The starting design is a 69-residue minibinder that lays two helices against a VapC family toxin from a type II toxin-antitoxin system of Chloroflexus sp.

Target: MFTLDASVLMRRINARDPAAIVCDELLEAIRLKAIPLVEPLLVLPEVAGAFSRFFRDPMRGRVYADLLRDLPHTTYVPIDAALAQAAAELAADQFLRGADAVYAAVALRYDTTLVSLDDEHHRYLSGVIAVQTPAAALATLHGCGQVAV

Starting binder: MKKSKYDKEYIEKKLLKFIEKQLKKMKSEGVSNEYIKDIIKDLLSFFKTFGASDEVIKKAREIVKKYLQ

The binder's Phe18, Ile39, Leu43 and Phe46 cover a largely nonpolar patch formed by the target's Met59, Val63, Tyr64 and Leu67. Around it lie salt bridges, including those from the binder's Asp38 and Asp42 to the target's Arg60. Every structure and change in binding described here is computed, and none is measured. Each design mutates the template, the best binder so far, and is compared with it.

The first design makes Lys14→Phe and Phe50→Leu, and predicted affinity is higher. Lys14 had no steady partner, whereas the new ring lies against the target's Leu67, Asp70, Leu71 and Pro72. The smaller Leu50 keeps touching the target's Arg31 but gives up Leu71 and a backbone hydrogen bond. The added nonpolar contact at 14 is a plausible source of the gain, though the mutations are not separated. Both enter the template.

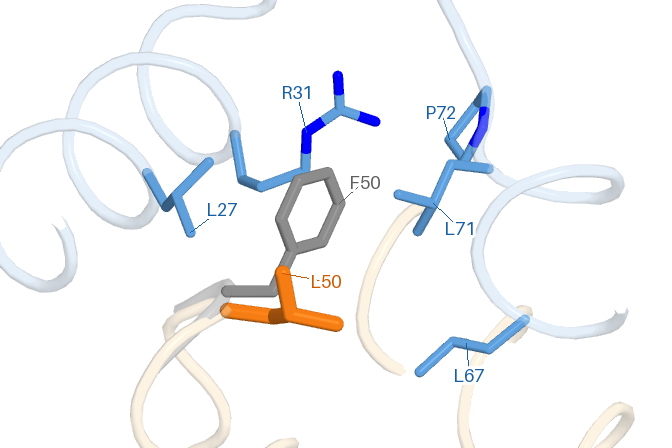
Phe50→Leu beside the target's Arg31, Leu67 and Leu71, with the old side chain gray, the new one orange and target residues blue. Only one of the repeated predictions is pictured each time, with dashes for its possible hydrogen bonds; only those that persist from model to model count as bonds in the text.

With Met26→Leu, Asp42→Glu and Leu43→Val, predicted affinity is lower. Leu26 still meets the target's Met59, but Glu42 trades bonds to the target's Arg60 and Tyr64 for contact with Phe55. The shorter Val43 hardly reaches the target's Val63, which may loosen the middle of the interface.

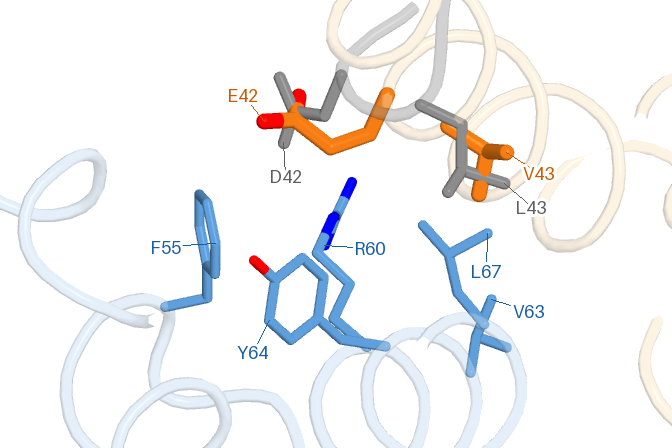
Asp42→Glu and Leu43→Val near the target's Phe55, Arg60 and Val63.

Phe18→Glu and Gly51→His together give lower predicted affinity, with no reliable placement of the binder, so their new contacts are unknown. Phe18 had covered the target's Val63, Asp66 and Leu67, and a carboxylate probably suits neither that greasy surface nor the neighboring acid. Gly51, in a loop, had only grazed the target.

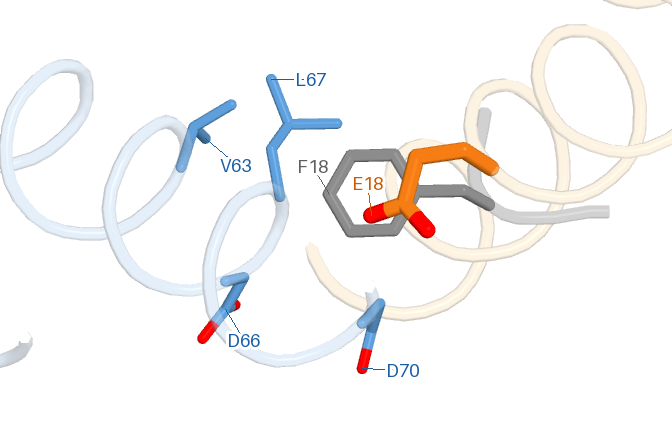
Phe18→Glu with the target's Val63, Asp66, Leu67 and Asp70.

Next come Lys2→Thr, Met26→Leu and Glu29→Ala, which leave predicted affinity about the same. Position 2 stays clear of the target, leucine takes over methionine's contact with the target's Met59, and position 29 only brushes that residue either way. The template stays as it is.

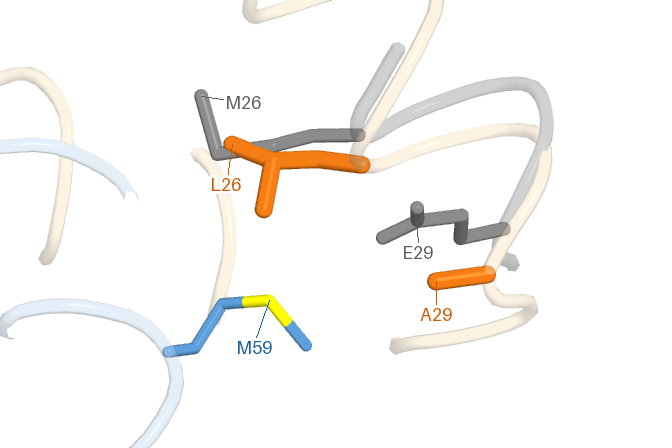
Met26→Leu and Glu29→Ala beside the target's Met59.

Combining Lys2→Glu, Ile39→Leu and Leu43→Lys makes predicted affinity much lower, and the modelled complex is too uncertain to read. In the template, Ile39 rests on the target's Met59 and Arg60, and Leu43 on Val63. Burying a lysine's charge there is a likely problem, although the other mutations may contribute.

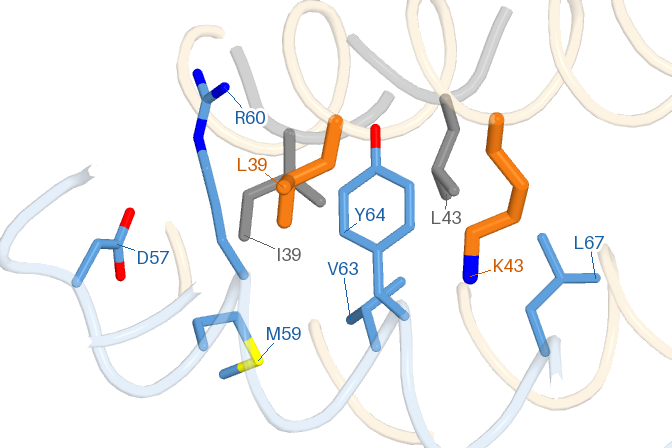
Ile39→Leu and Leu43→Lys near the target's Met59, Arg60 and Val63.

Predicted affinity is essentially unchanged by Phe14→Ile and Asp38→Leu, which are not kept. Of the ring's partners on the target, Ile14 retains only Pro72, and Leu38 cannot form a salt bridge with Arg60. The binder's Phe18 picks up the target's Asp70, but the contacts do not really explain why the losses cost so little.

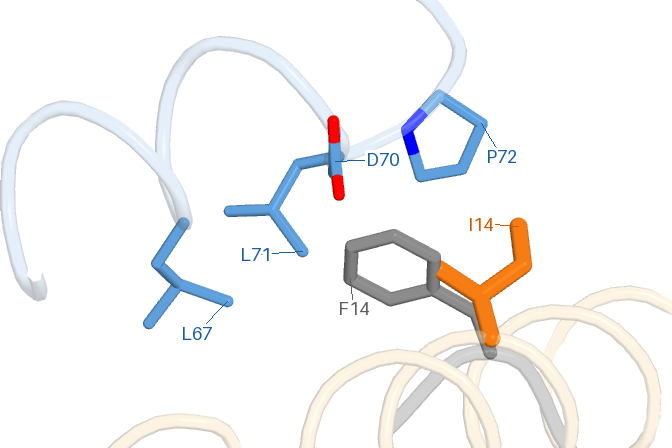
Phe14→Ile with the target's Leu67, Asp70, Leu71 and Pro72.

For Phe18→Leu with Phe46→Tyr, predicted affinity is lower. Leu18 keeps the target's Leu67 and gains Asp70, but leaves Val63 and Asp66. Tyr46 touches the same target residues as the old ring: Arg12, Tyr64 and Leu67. Reduced coverage at 18 or the cost of burying a hydroxyl at 46 could be responsible.

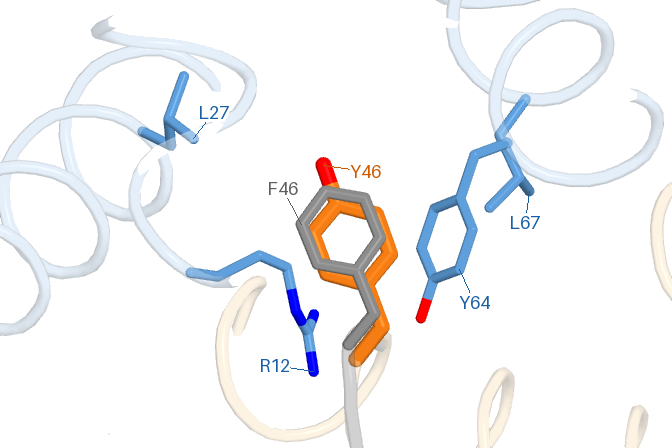
Phe46→Tyr among the target's Arg12, Leu27, Tyr64 and Leu67.

The following design carries Asp42→Phe and Ser45→Gln, and predicted affinity is much higher. Asp42 had bonded to the target's Arg60 and Tyr64. Phe42 instead nestles among the target's Phe51, Phe55, Arg60 and Val63, apparently filling an aromatic pocket that the small acid left unused. Gln45 makes a backbone hydrogen bond with the target's Arg12, which serine scarcely reached. This becomes the template.

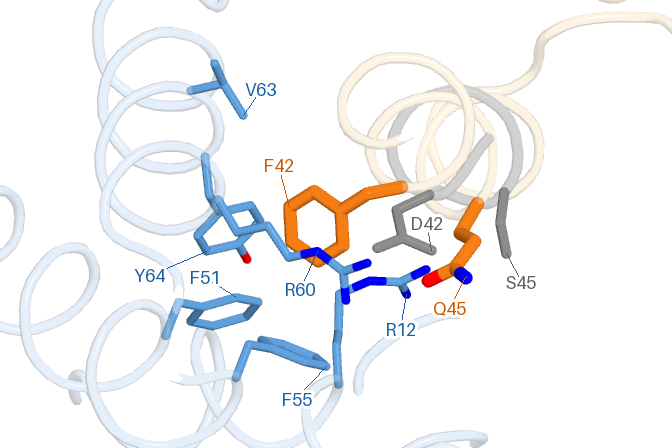
Asp42→Phe and Ser45→Gln with the target's Arg12, Phe51, Phe55, Arg60 and Val63.

Phe42→Asp with Thr49→Ser gives much lower predicted affinity. Asp42 regains its salt bridge to the target's Arg60 but abandons the pocket, while Ser49 loses threonine's hydrogen bond to the target's Arg12 and its contact with Asp24. Gln45 is still present, so it evidently cannot make up for these losses.

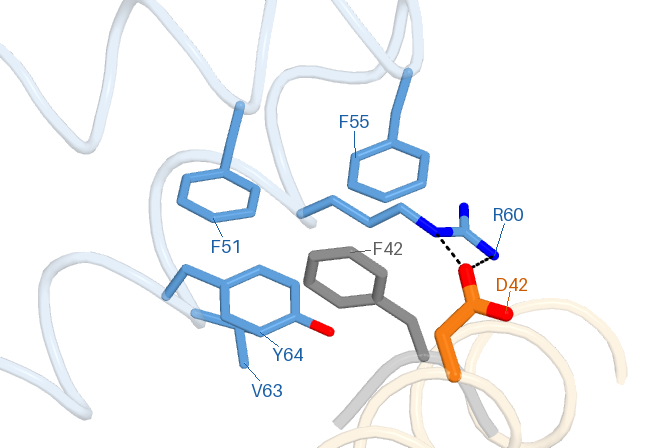
Phe42→Asp with the target's Phe51, Phe55, Arg60, Val63 and Tyr64.

When the mutations are Glu29→Ala and Phe42→Glu, predicted affinity is much lower. Ala29 drops a salt bridge with the target's Arg62, and Glu42 touches only Phe55 of the target's pocket. Glu29→Ala was tolerated earlier, albeit on another template, which points toward the missing ring.

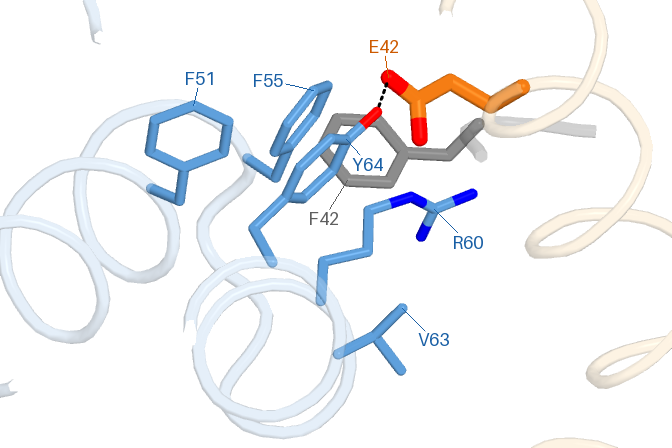
Phe42→Glu with the target's Phe51, Phe55, Arg60 and Val63.

A design bearing Asp7→Ala, Phe42→Glu and Thr49→Ala has lower predicted affinity. Here Glu42 bonds to the target's Arg60 and Tyr64 and touches Phe55, yet misses Phe51 and Val63. Ala49 keeps the target's Asp24 but not Arg12. Ala7 settles against the target's Leu32 and Ala34, closer contact than aspartate managed, which may soften the loss.

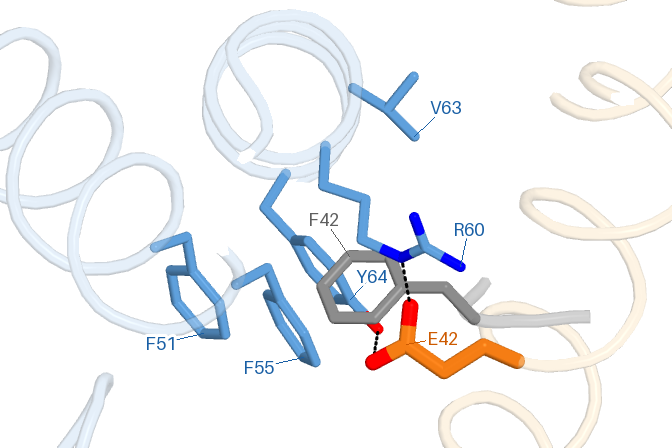
Phe42→Glu near the target's Phe55, Arg60 and Tyr64.

With Glu9→Ala, Phe42→Glu and Thr49→Ala, predicted affinity is much lower. Position 9 has no steady contact before or after, Glu42 reaches only the target's Phe55, and Ala49 just skims the target's Arg12. The pocket again lacks its ring, this time without the previous design's contacts at 7 or polar bonds at 42.

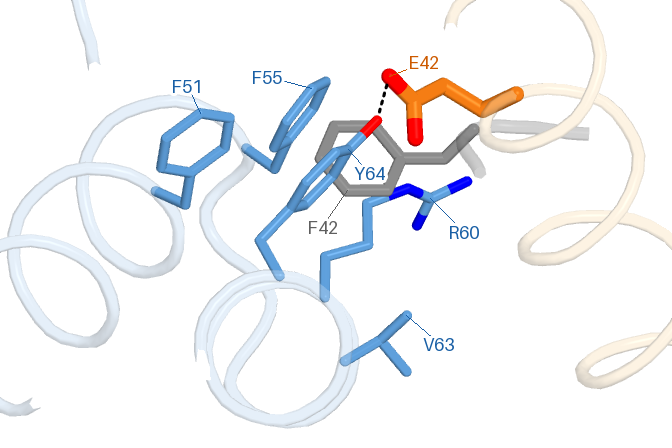
Phe42→Glu beside the target's Phe51, Phe55 and Val63.

Tyr35→Phe and Asp38→His make predicted affinity much lower. Without its hydroxyl, the ring at 35 loses its hydrogen bond to the target's Asp57 and touches only Met59. His38 replaces the salt bridge to the target's Arg60 with a hydrogen bond and packing. Because an earlier design tolerated leucine at 38, the hydroxyl is the stronger suspect, though histidine may bring its own cost.

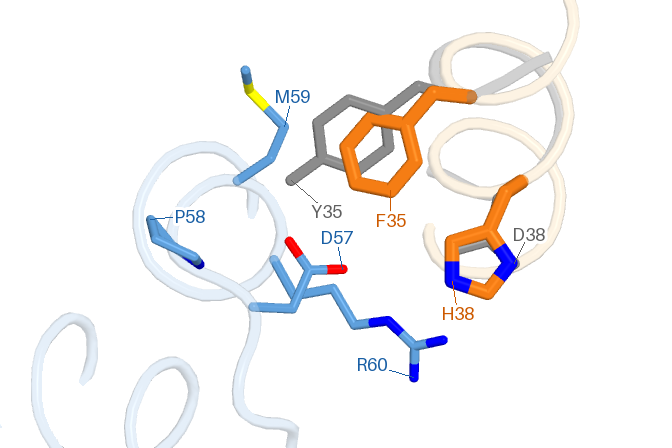
Tyr35→Phe and Asp38→His with the target's Asp57, Met59 and Arg60.

After Lys8→Arg, Tyr10→Glu and Thr49→Ala, predicted affinity is higher. Arg8 comes within grazing distance of the target's Leu32, and Glu10 exchanges tyrosine's contact with the target's Pro72 for a hydrogen bond to His73. Ala49 gives up the target's Arg12 but stays on Asp24, and its backbone now hydrogen-bonds to that of Glu28, perhaps because a smaller side chain lets the helix sit closer. All three join the template, their separate contributions unknown.

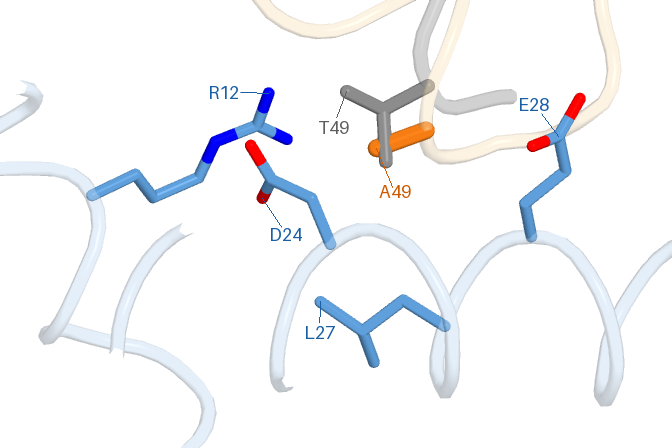
Thr49→Ala with the target's Arg12, Asp24, Leu27 and Glu28.

Pairing Phe42→Glu with Phe46→Val yields much lower predicted affinity. Glu42 forms a salt bridge to the target's Arg60 but leaves Phe51 and Val63. Phe46 had spanned the target's Arg12, Phe51 and Tyr64, of which valine keeps only Tyr64. Neither position now covers Phe51, and the binder's Ala49 also loses its contacts.

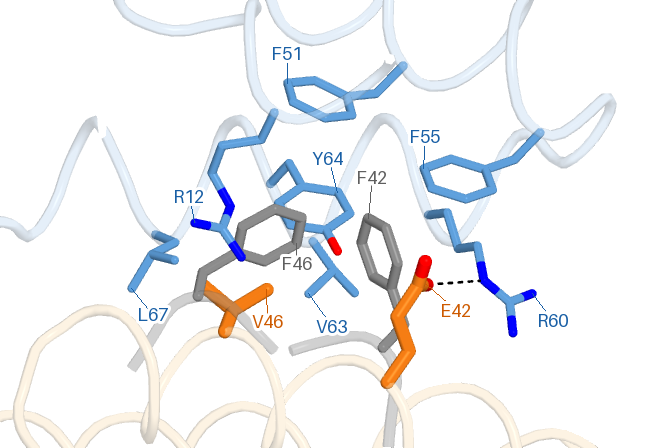
Phe42→Glu and Phe46→Val with the target's Arg12, Phe51, Phe55, Arg60 and Tyr64.

The next design has Val31→Ala and Phe42→Glu, and its predicted affinity is much lower. The loop residue Val31 had only a slight contact with the target's Met59 to lose. Glu42 bonds to both Arg60 and Tyr64 on the target, while the binder's Asp38 loses its own bridge to Arg60. Even with polar partners, an acid seems a poor substitute for the ring.

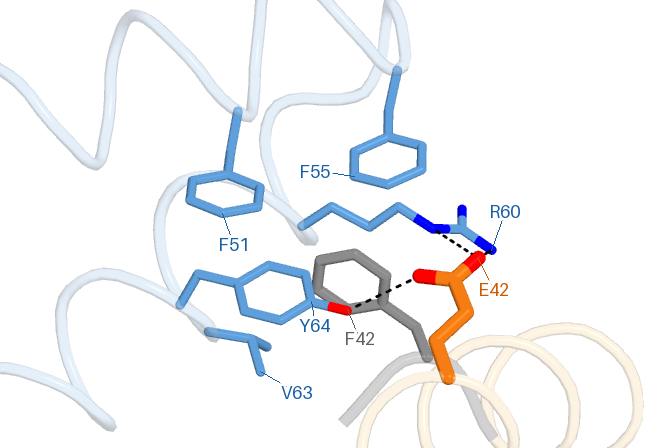
Phe42→Glu among the target's Phe55, Arg60, Val63 and Tyr64.

Predicted affinity is lower with Glu10→Ala and Leu50→Met. Alanine cannot keep the hydrogen bond to the target's His73, and Met50 holds on to the target's Leu71 while shifting from Leu67 to Arg31. Either the lost bond or the move off the nonpolar patch could account for it.

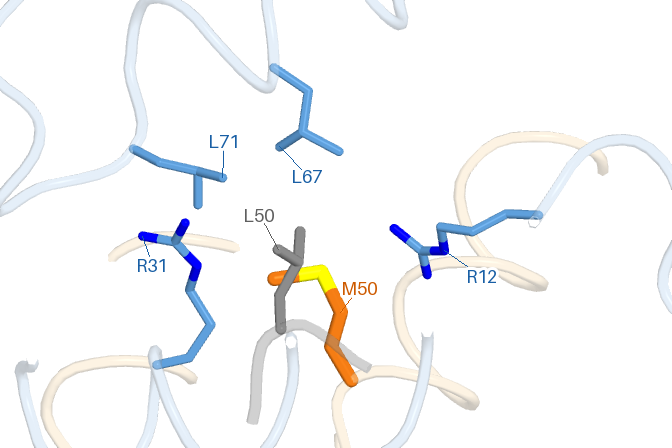
Leu50→Met with the target's Arg31, Leu67 and Leu71.

Ser4→Glu and Asp7→Ala lead to higher predicted affinity. Neither old residue had a steady contact in the template. Glu4 now forms a salt bridge with the target's Lys33, and Ala7 rests on the target's Leu32, matching charge to charge and methyl to nonpolar surface. This probably secures the start of the first helix, and both are carried forward.

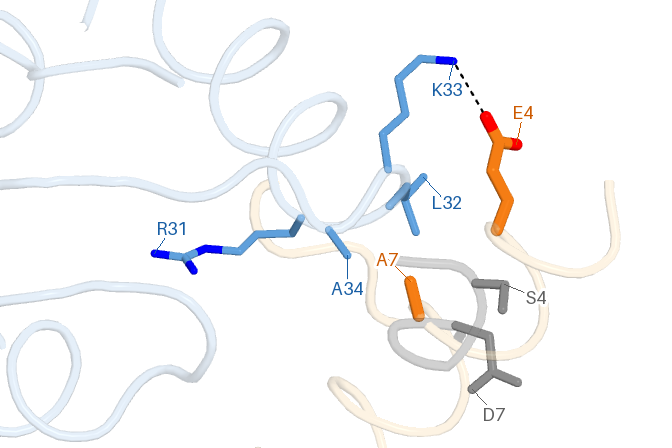
Ser4→Glu and Asp7→Ala beside the target's Leu32, Lys33 and Ala34.

With Lys24→Arg, Phe42→Glu and Phe46→Val, predicted affinity is much lower. Position 24 stays out of contact. Glu42 meets the target's Phe55 and Tyr64, and Val46 its Arg12 and Tyr64, but both lose Phe51. The likely cost is once more the removal of two rings from an aromatic surface.

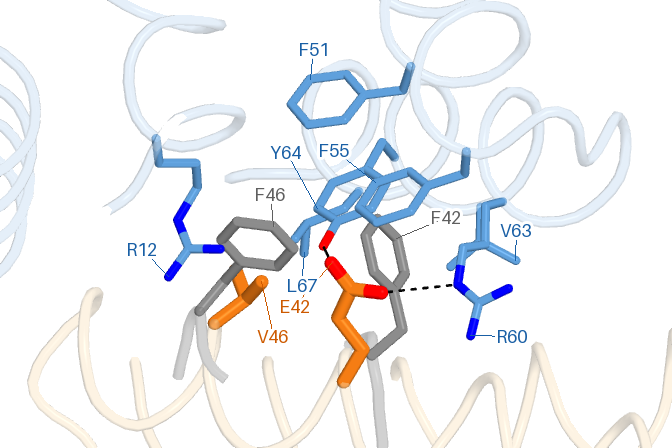
Phe42→Glu and Phe46→Val with the target's Arg12, Phe51, Phe55 and Tyr64.

The best design overall is therefore the template that gained Ser4→Glu and Asp7→Ala. It also carries Lys8→Arg, Tyr10→Glu, Lys14→Phe, Asp42→Phe, Ser45→Gln, Thr49→Ala and Phe50→Leu. Its predicted affinity is much higher than that of the starting design, and its interface is modelled with confidence.

Final binder: MKKEKYAREEIEKFLLKFIEKQLKKMKSEGVSNEYIKDIIKFLLQFFKALGASDEVIKKAREIVKKYLQ

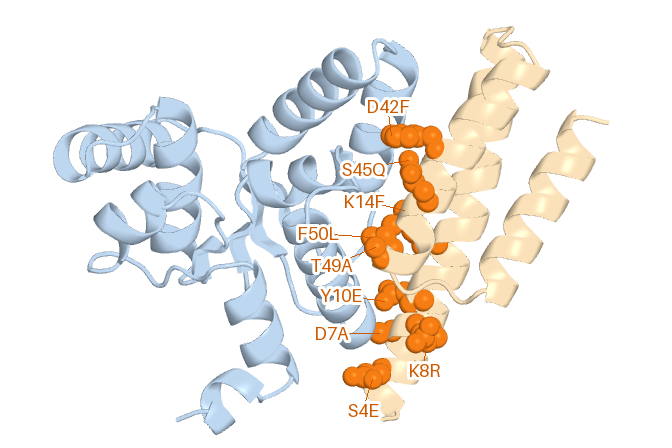
The final complex, with the target pale blue, the binder pale orange and side chains that differ from the start as orange spheres.

For this target, the predictions favor a nonpolar center led by phenylalanine at binder position 42, set among the target's Phe51, Phe55, Arg60 and Val63. They also favor keeping the binder's Phe46 beside it, Phe18 and Leu50 on the target's Leu67, and Ile39 and Leu43 over its Val63. Position 14 suits a nonpolar side chain against the target's Pro72, where a design with isoleucine fared about as well as one with phenylalanine.

At the rim, the favored binder residues are Tyr35 for the target's Asp57, Glu10 for His73 and Glu4 for Lys33, with small alanines at 7 and 49. Since the mutations came in groups, these individual preferences remain inferences. The predictions argue against charges at binder positions 18 and 43, smaller side chains at 18, 43 and 46, and losing the hydroxyl at 35. Most consistently, they disfavor an acid in place of Phe42, even when it can pair with the target's Arg60.